# Fitting a nanobody to a peptidase M23 domain

A surface rich in arginine poses an awkward chemical problem: its charges are comfortable in water, and a binder that covers them must replace the interactions it displaces. This site on a peptidase M23 domain-containing protein mixes arginines with acidic residues, glycines and hydrophobic side chains, spread over loops and strands. The binder is a nanobody (VHH). All structures and binding effects here come from computation, not measurement.

Target sequence: MKTLGKILTTATATALGGTVLATAPPASAAVRTNMSSALYVGGGGRITCGFDGYSSTPGRHEGIDIARRIGADVRALTAGRLIYVARGYTGRAGLSTIAVYNAALNKTVIYLHTAPRSSLRVGQTIRRGQVIADESWHGVSSSRSAHTHVEMRLGRQTHAAKSVGDPHLDNPNPTRFWNSQGYNVR

Starting nanobody: DVQLVESGGGLVQAGGSLRLSCAASGFTGLAAFMYWGRQAPGKGREWVSGIFQKSGNTAYASSVKGRFTISRDNAKNTLYLQMNNLKPEDTALYYCARIDPGDDDYGFREYWGQGTQVTVSS

Structure prediction before any mutation:
Amino acid sequence: MKTLGKILTTATATALGGTVLATAPPASAAVRTNMSSALYVGGGGRITCGFDGYSSTPGRHEGIDIARRIGADVRALTAGRLIYVARGYTGRAGLSTIAVYNAALNKTVIYLHTAPRSSLRVGQTIRRGQVIADESWHGVSSSRSAHTHVEMRLGRQTHAAKSVGDPHLDNPNPTRFWNSQGYNVR
Amino acid sequence: DVQLVESGGGLVQAGGSLRLSCAASGFTGLAAFMYWGRQAPGKGREWVSGIFQKSGNTAYASSVKGRFTISRDNAKNTLYLQMNNLKPEDTALYYCARIDPGDDDYGFREYWGQGTQVTVSS
Repeated sequence: MKTLGKILTTATATALGGTVLATAPPASAAVRTNMSSALYVGGGGRITCGFDGYSSTPGRHEGIDIARRIGADVRALTAGRLIYVARGYTGRAGLSTIAVYNAALNKTVIYLHTAPRSSLRVGQTIRRGQVIADESWHGVSSSRSAHTHVEMRLGRQTHAAKSVGDPHLDNPNPTRFWNSQGYNVR
Repeated sequence: DVQLVESGGGLVQAGGSLRLSCAASGFTGLAAFMYWGRQAPGKGREWVSGIFQKSGNTAYASSVKGRFTISRDNAKNTLYLQMNNLKPEDTALYYCARIDPGDDDYGFREYWGQGTQVTVSS
């Protein structure tokens, strides 16, 4: 573990009518947490495929794949509003999607292959670090390949960009975004 | 030492209901995930429904959602599948499966029972 400092968390903002539910950016961009650790309660995740990181799979990878173990609690990496949930099921045909839109950033973070928690409701506020899912293999052929695909999309998006079989990248390289949110892409 | 034993299958008319049970014995830890699968004659295996043991979170195949309910009784170490509004297409051998967690890796060890036959007549 290479954590060299601390991350200061969320400023709280509330109001009626015109108030923005805001989260503060991390207190220091020089002190970051590994994204793979932050994704799971208790840490211990590892990146299994980076952005544009396919070596033998056709197409181009539009996000970052991170694995810990089946049933690990998956945290939201950014605050926002839940704008879409497809619950899915285990196996190739059962793709799941969680889309969390942050209006202040005008970006959506999408989580694939998880088992979304049954308590999730479209429209709810999601806090940074909130548990939103279990690690699973929803939309993946084998339980041995269970992981969470995490993808940053520009603007308000309900669906991940196509990766497998698509030679065009729709998403920009997300590293600067993740760094700005206090994460190393590790 | 470990065993998964399914029961509760049988012959039922379309529109009917059955409740399947899966008794687990010999296991010493909490499963990561338990699930029901099925296999119809001449067809591949199909995943039906699963439950994450720690969180209680459930998932269903689209073909059974709204008709089937997975549940568990931890005191009896038993997994259940309540099947309502059964259709001839639900005819299959239903089997229970368990995935145990790995300490440093994916759930690696999978166990399954021999299954219980469900036959739905039209």

Numbering is sequential along each chain and follows no antibody scheme. Each trial edits the incumbent, the best design so far, and is compared with it.

## Trial 1: F52V and N57I

The F52V/N57I variant is predicted to engage the target far less strongly than the incumbent. In the binder's CDR2, F52 rests against target G71, A115, D134 and S136. Binder N57 hydrogen-bonds to target D134 and the backbone of A115, P116 and S118. Valine offers less surface, and an isoleucine side chain cannot form those bonds. The variant has no reliable pose, and either edit could be responsible.

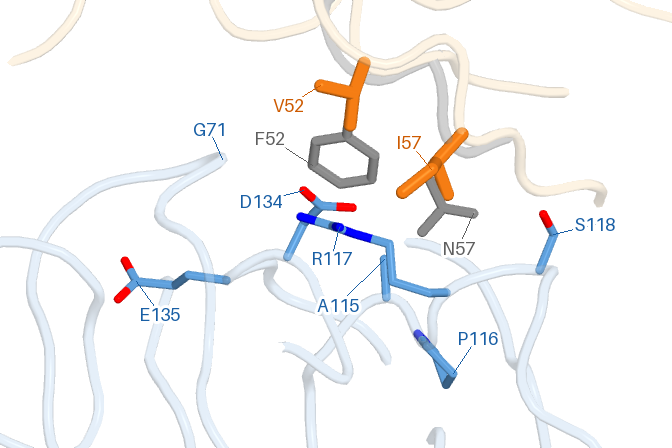
F52V and N57I laid onto the earlier pose, with old side chains gray, new ones orange, and target residues including A115 and D134 blue. The close-ups each come from a single predicted structure, whose polar contacts are dashed; the description keeps to bonds found in a majority of the models.

## Trial 2: N57Y and Y106W

The bottom line on N57Y with Y106W is much poorer predicted binding. Tyrosine replaces the compact amide of binder N57 with a bulky ring. In CDR3, tryptophan removes the hydroxyl of Y106, a residue that touches and hydrogen-bonds to target R46. Both edits plausibly disturb polar contacts, but no dependable complex emerges to separate them.

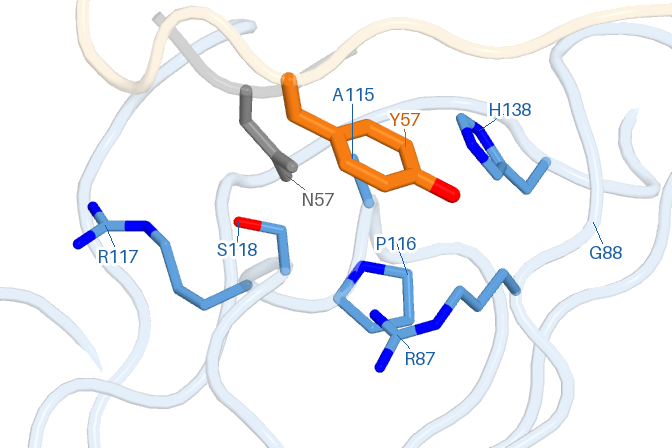
N57Y near target R87, P116, R117 and H138.

## Trial 3: A59Y and D105E

For A59Y with D105E, the computed effect is roughly neutral, and neither edit is kept. Binder A59 only grazes target Y89 and H138, whereas tyrosine spreads over these and neighboring residues, hydrogen-bonding to target R87 and the P116 backbone. Binder E105 adds a backbone hydrogen bond to target R69. The cost of stripping water from polar groups may offset these gains, so a busier interface need not be a better one.

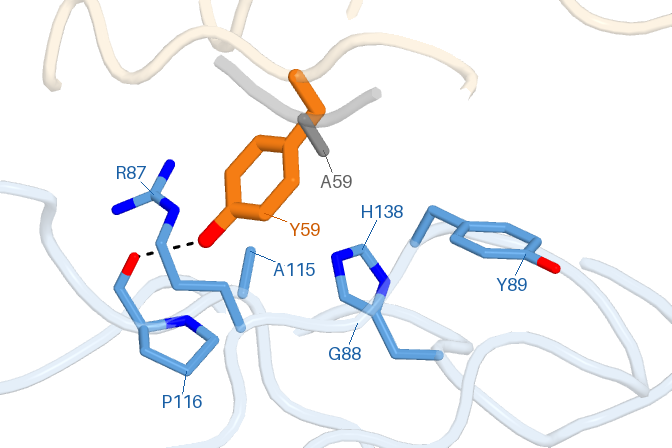
A59Y among target R87, G88, Y89, A115, P116 and H138.

## Trial 4: A32Y

The A32Y variant is predicted to engage the target far more strongly, and it becomes the incumbent. In CDR1, alanine reaches only target I70, while tyrosine lies against R69 as well. Elsewhere, binder D105 gains a backbone hydrogen bond to target R68, and binder F108 meets target I70. The larger side chain probably fills spare space and may help settle CDR3.

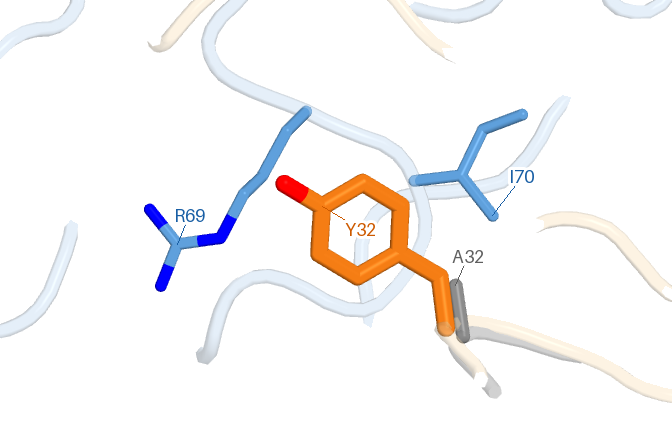
A32Y beside target R69 and I70.

## Trial 5: A59T and R109Y

The verdict on A59T with R109Y is improved predicted binding, and both edits carry forward. Threonine's hydroxyl turns a glancing contact into hydrogen bonds with target H138 and the G88 backbone. Binder position 109 makes no lasting contact before or after, though removing a positive charge could help near so many arginines. Binder D105 also gains a salt bridge to target R68. Neither edit can be credited alone.

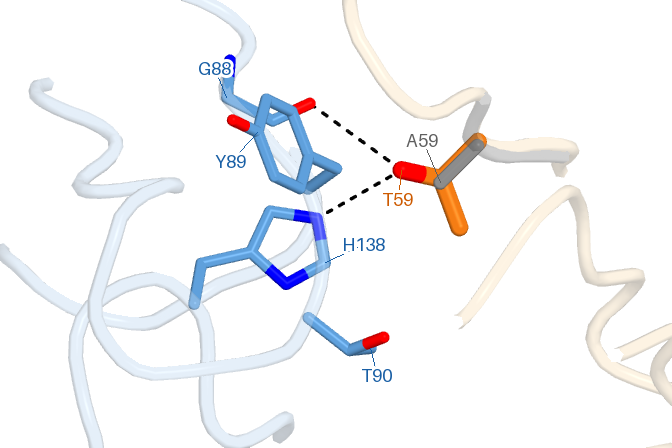
A59T with target G88, Y89, T90 and H138.

## Trial 6: F52N and F108Y

For F52N with F108Y, the modelled effect is strongly unfavorable. In the incumbent, binder F52 covers the target patch around A115, and binder F108 lies against target I70, S143 and R144. The variant shifts position: its N52 hydrogen-bonds to target Q157 and D170, and its Y108 to target K107. Binder N57 loses target R117 and D134, so the new bonds accompany the loss of established ones.

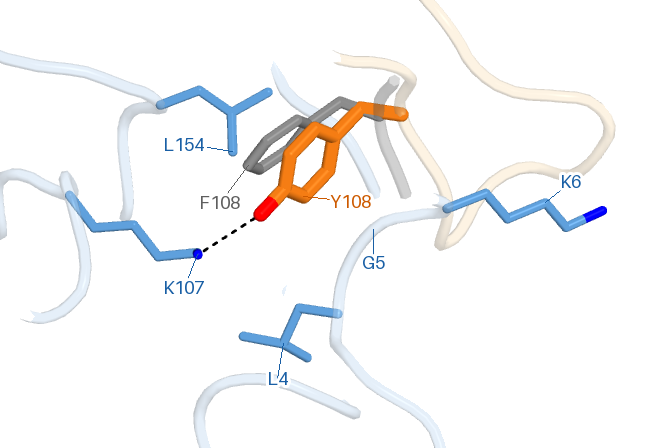
F108Y near target K107 and L154, with the old binder laid onto the new pose.

## Trial 7: F52Y

The F52Y variant is expected to engage the target far less strongly than the incumbent. The edit adds only a hydroxyl, yet the binder can no longer be placed with confidence. The phenylalanine ring probably fits so closely against target G71, A115, D134 and S136 that an extra oxygen finds either no room or no suitable partner.

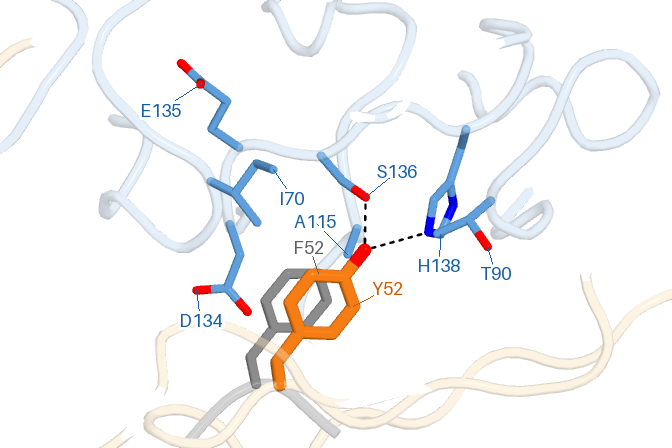
F52Y among target I70, A115, D134 and S136.

## Trial 8: F108I

F108I leaves predicted binding essentially unaffected and is not kept. Isoleucine retains the packing against target I70, S143 and R144, suggesting that an aromatic ring is optional here. Binder F52 gains contact with target I70, while some polar links disappear, including the salt bridge from binder D105 to target R68.

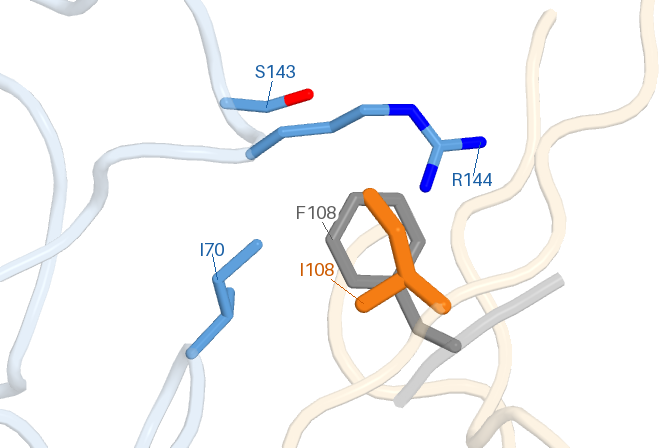
F108I beside target I70, S143 and R144.

## Trial 9: I99W and D105W

For I99W with D105W, the computed effect is strongly unfavorable. Binder I99 nestles against target I70 and W137, and binder D105 pairs with target R68. Tryptophan may crowd the first site, and it removes the charge at the second. With no trustworthy pose, their shares of the loss are unknown.

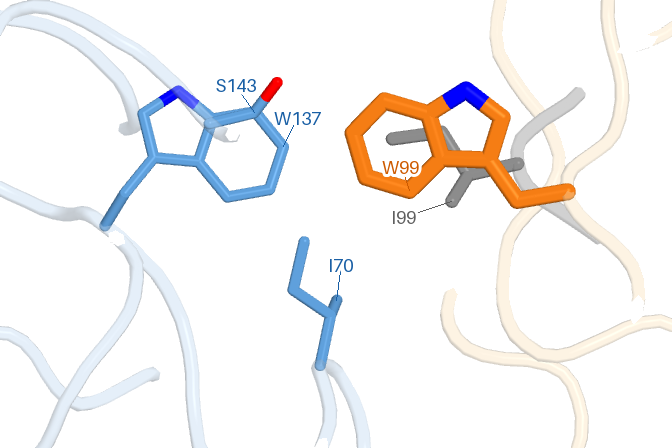
I99W with target I70, W137 and S143.

## Trial 10: F52N and N57W

The F52N/N57W variant is predicted to hold the target far more weakly than the incumbent does. The binder adopts a different pose, in which neither new residue keeps a stable contact. Losing both the ring that covers target A115 and the amide that bonds to target D134 probably leaves CDR2 unanchored.

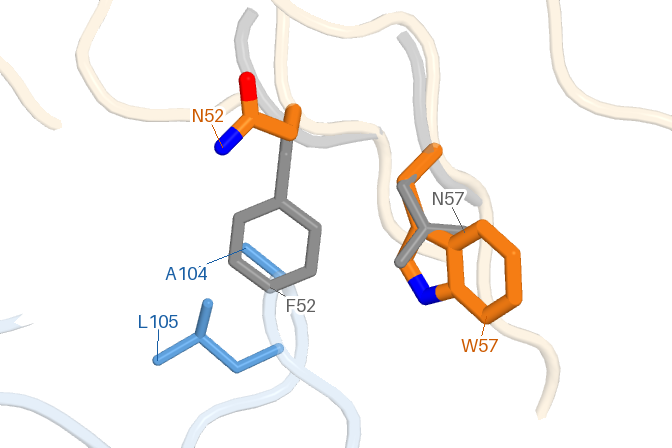
F52N and N57W with target A104 and L105, the old binder laid onto the new pose.

## Trial 11: Y106L and F108D

The bottom line on Y106L with F108D is much poorer modelled binding. In the incumbent, Y106 leans on target R46 and hydrogen-bonds to the G44 backbone, a bond leucine's side chain cannot make. Aspartate might seem suited to target R144, but it also puts a charge where binder F108 covers hydrophobic target I70. No convincing pose emerges, and either edit may be at fault.

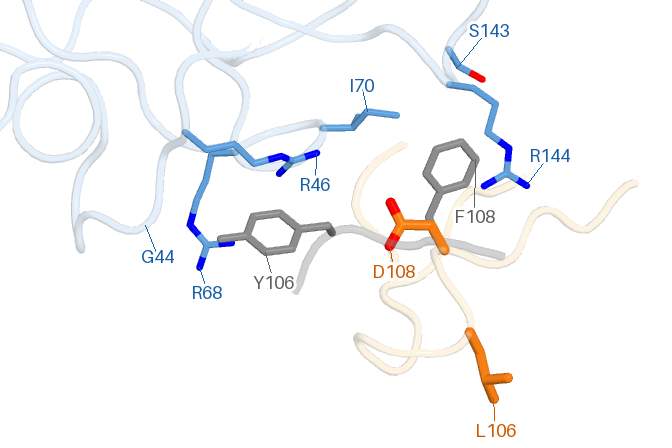
Y106L and F108D laid onto the earlier pose, near target G44, R46, I70 and R144.

## Trial 12: N57K

For N57K, the predicted effect is strongly unfavorable. Lysine could in principle pair with target D134, yet the variant has no well-defined placement. Asparagine both donates and accepts hydrogen bonds, linking that aspartate and the target backbone at A115 and P116. A longer side chain that only donates probably cannot reproduce this geometry.

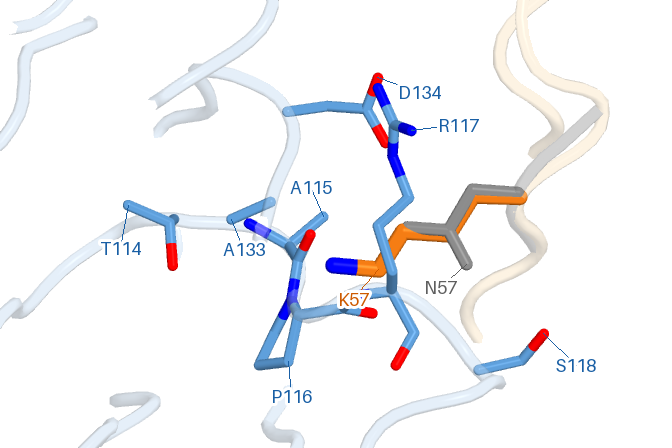
N57K laid onto the earlier pose, near target A115, P116, R117 and D134.

## Trial 13: T59H and F108E

The T59H/F108E variant is computed to engage the target far less strongly than the incumbent. Histidine replaces the threonine that bonds to target G88 and H138, while glutamate puts a charge in place of the ring beside target I70. The pose is unresolved. The result echoes the F108D variant, but neither acidic edit is tested alone.

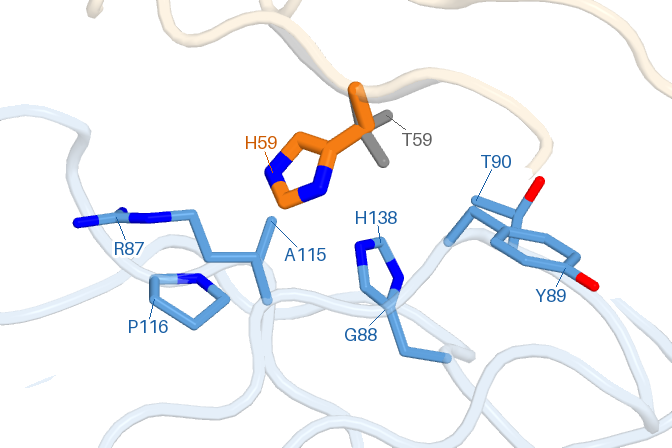
T59H laid onto the earlier pose, near target G88, Y89 and H138.

## Trial 14: Y32L and G107D

The verdict on Y32L with G107D is improved predicted binding, and this variant becomes the incumbent. Leucine keeps contact with target R69 but gives up I70. Binder G107 has no persistent contact, whereas aspartate forms a salt bridge with target R144. That pairing is a plausible source of the gain, although the edits are not separated.

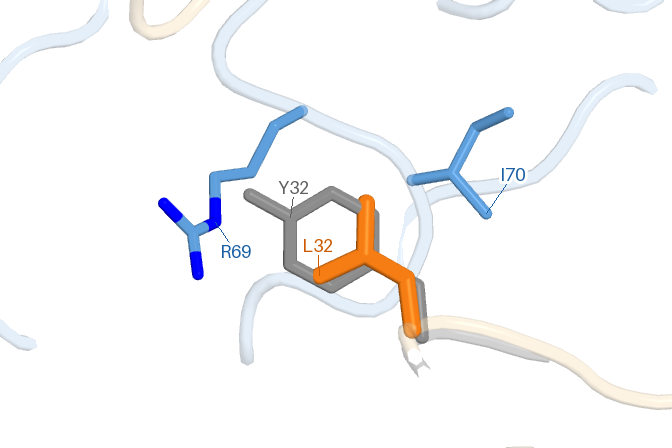
Y32L beside target R69 and I70.

## Trial 15: K54V

For K54V, the computed effect is unfavorable, and the incumbent stands. Binder K54 forms a salt bridge with target D73, while the short, uncharged valine finds no steady partner. The missing charge pair probably explains the decline.

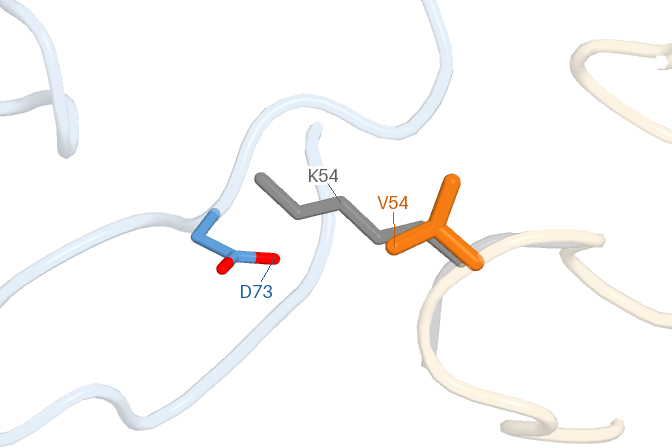
K54V near target D73.

## The resulting design

The best design overall comes from trial 14 and carries A32L, A59T, G107D and R109Y. It is predicted to bind far better than the start, with a confidently modelled interface.

Final nanobody: DVQLVESGGGLVQAGGSLRLSCAASGFTGLALFMYWGRQAPGKGREWVSGIFQKSGNTTYASSVKGRFTISRDNAKNTLYLQMNNLKPEDTALYYCARIDPGDDDYDFYEYWGQGTQVTVSS

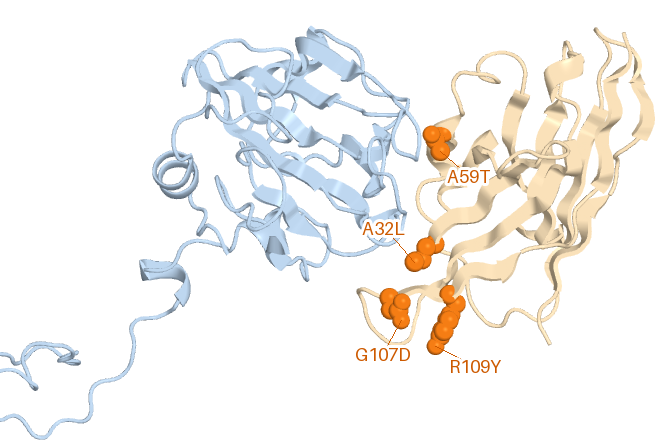
The whole final complex, with the target pale blue, the binder pale orange, and side chains that differ from the start as orange spheres.

## What this target wants

In the binder's CDR2, the predictions favor a plain phenyl ring at 52, a compact amide at 57 and a positive charge at 54, facing target D73. Threonine at 59 appears to suit target H138, though its gain comes jointly with R109Y.

They also favor a side chain larger than alanine at binder position 32, reaching target R69, and hydrophobic residues at 99 and 108 around target I70. Phenylalanine and isoleucine serve about equally at 108. The preferred CDR3 keeps Y106 and pairs acidic D105 and D107 with target R68 and R144.

The clearest edits to avoid are F52Y and N57K, followed by K54V. On the less direct evidence of paired edits, the predictions also discourage the other replacements tried at 52 and 57, acids at 108, and tryptophans at 99 and 105.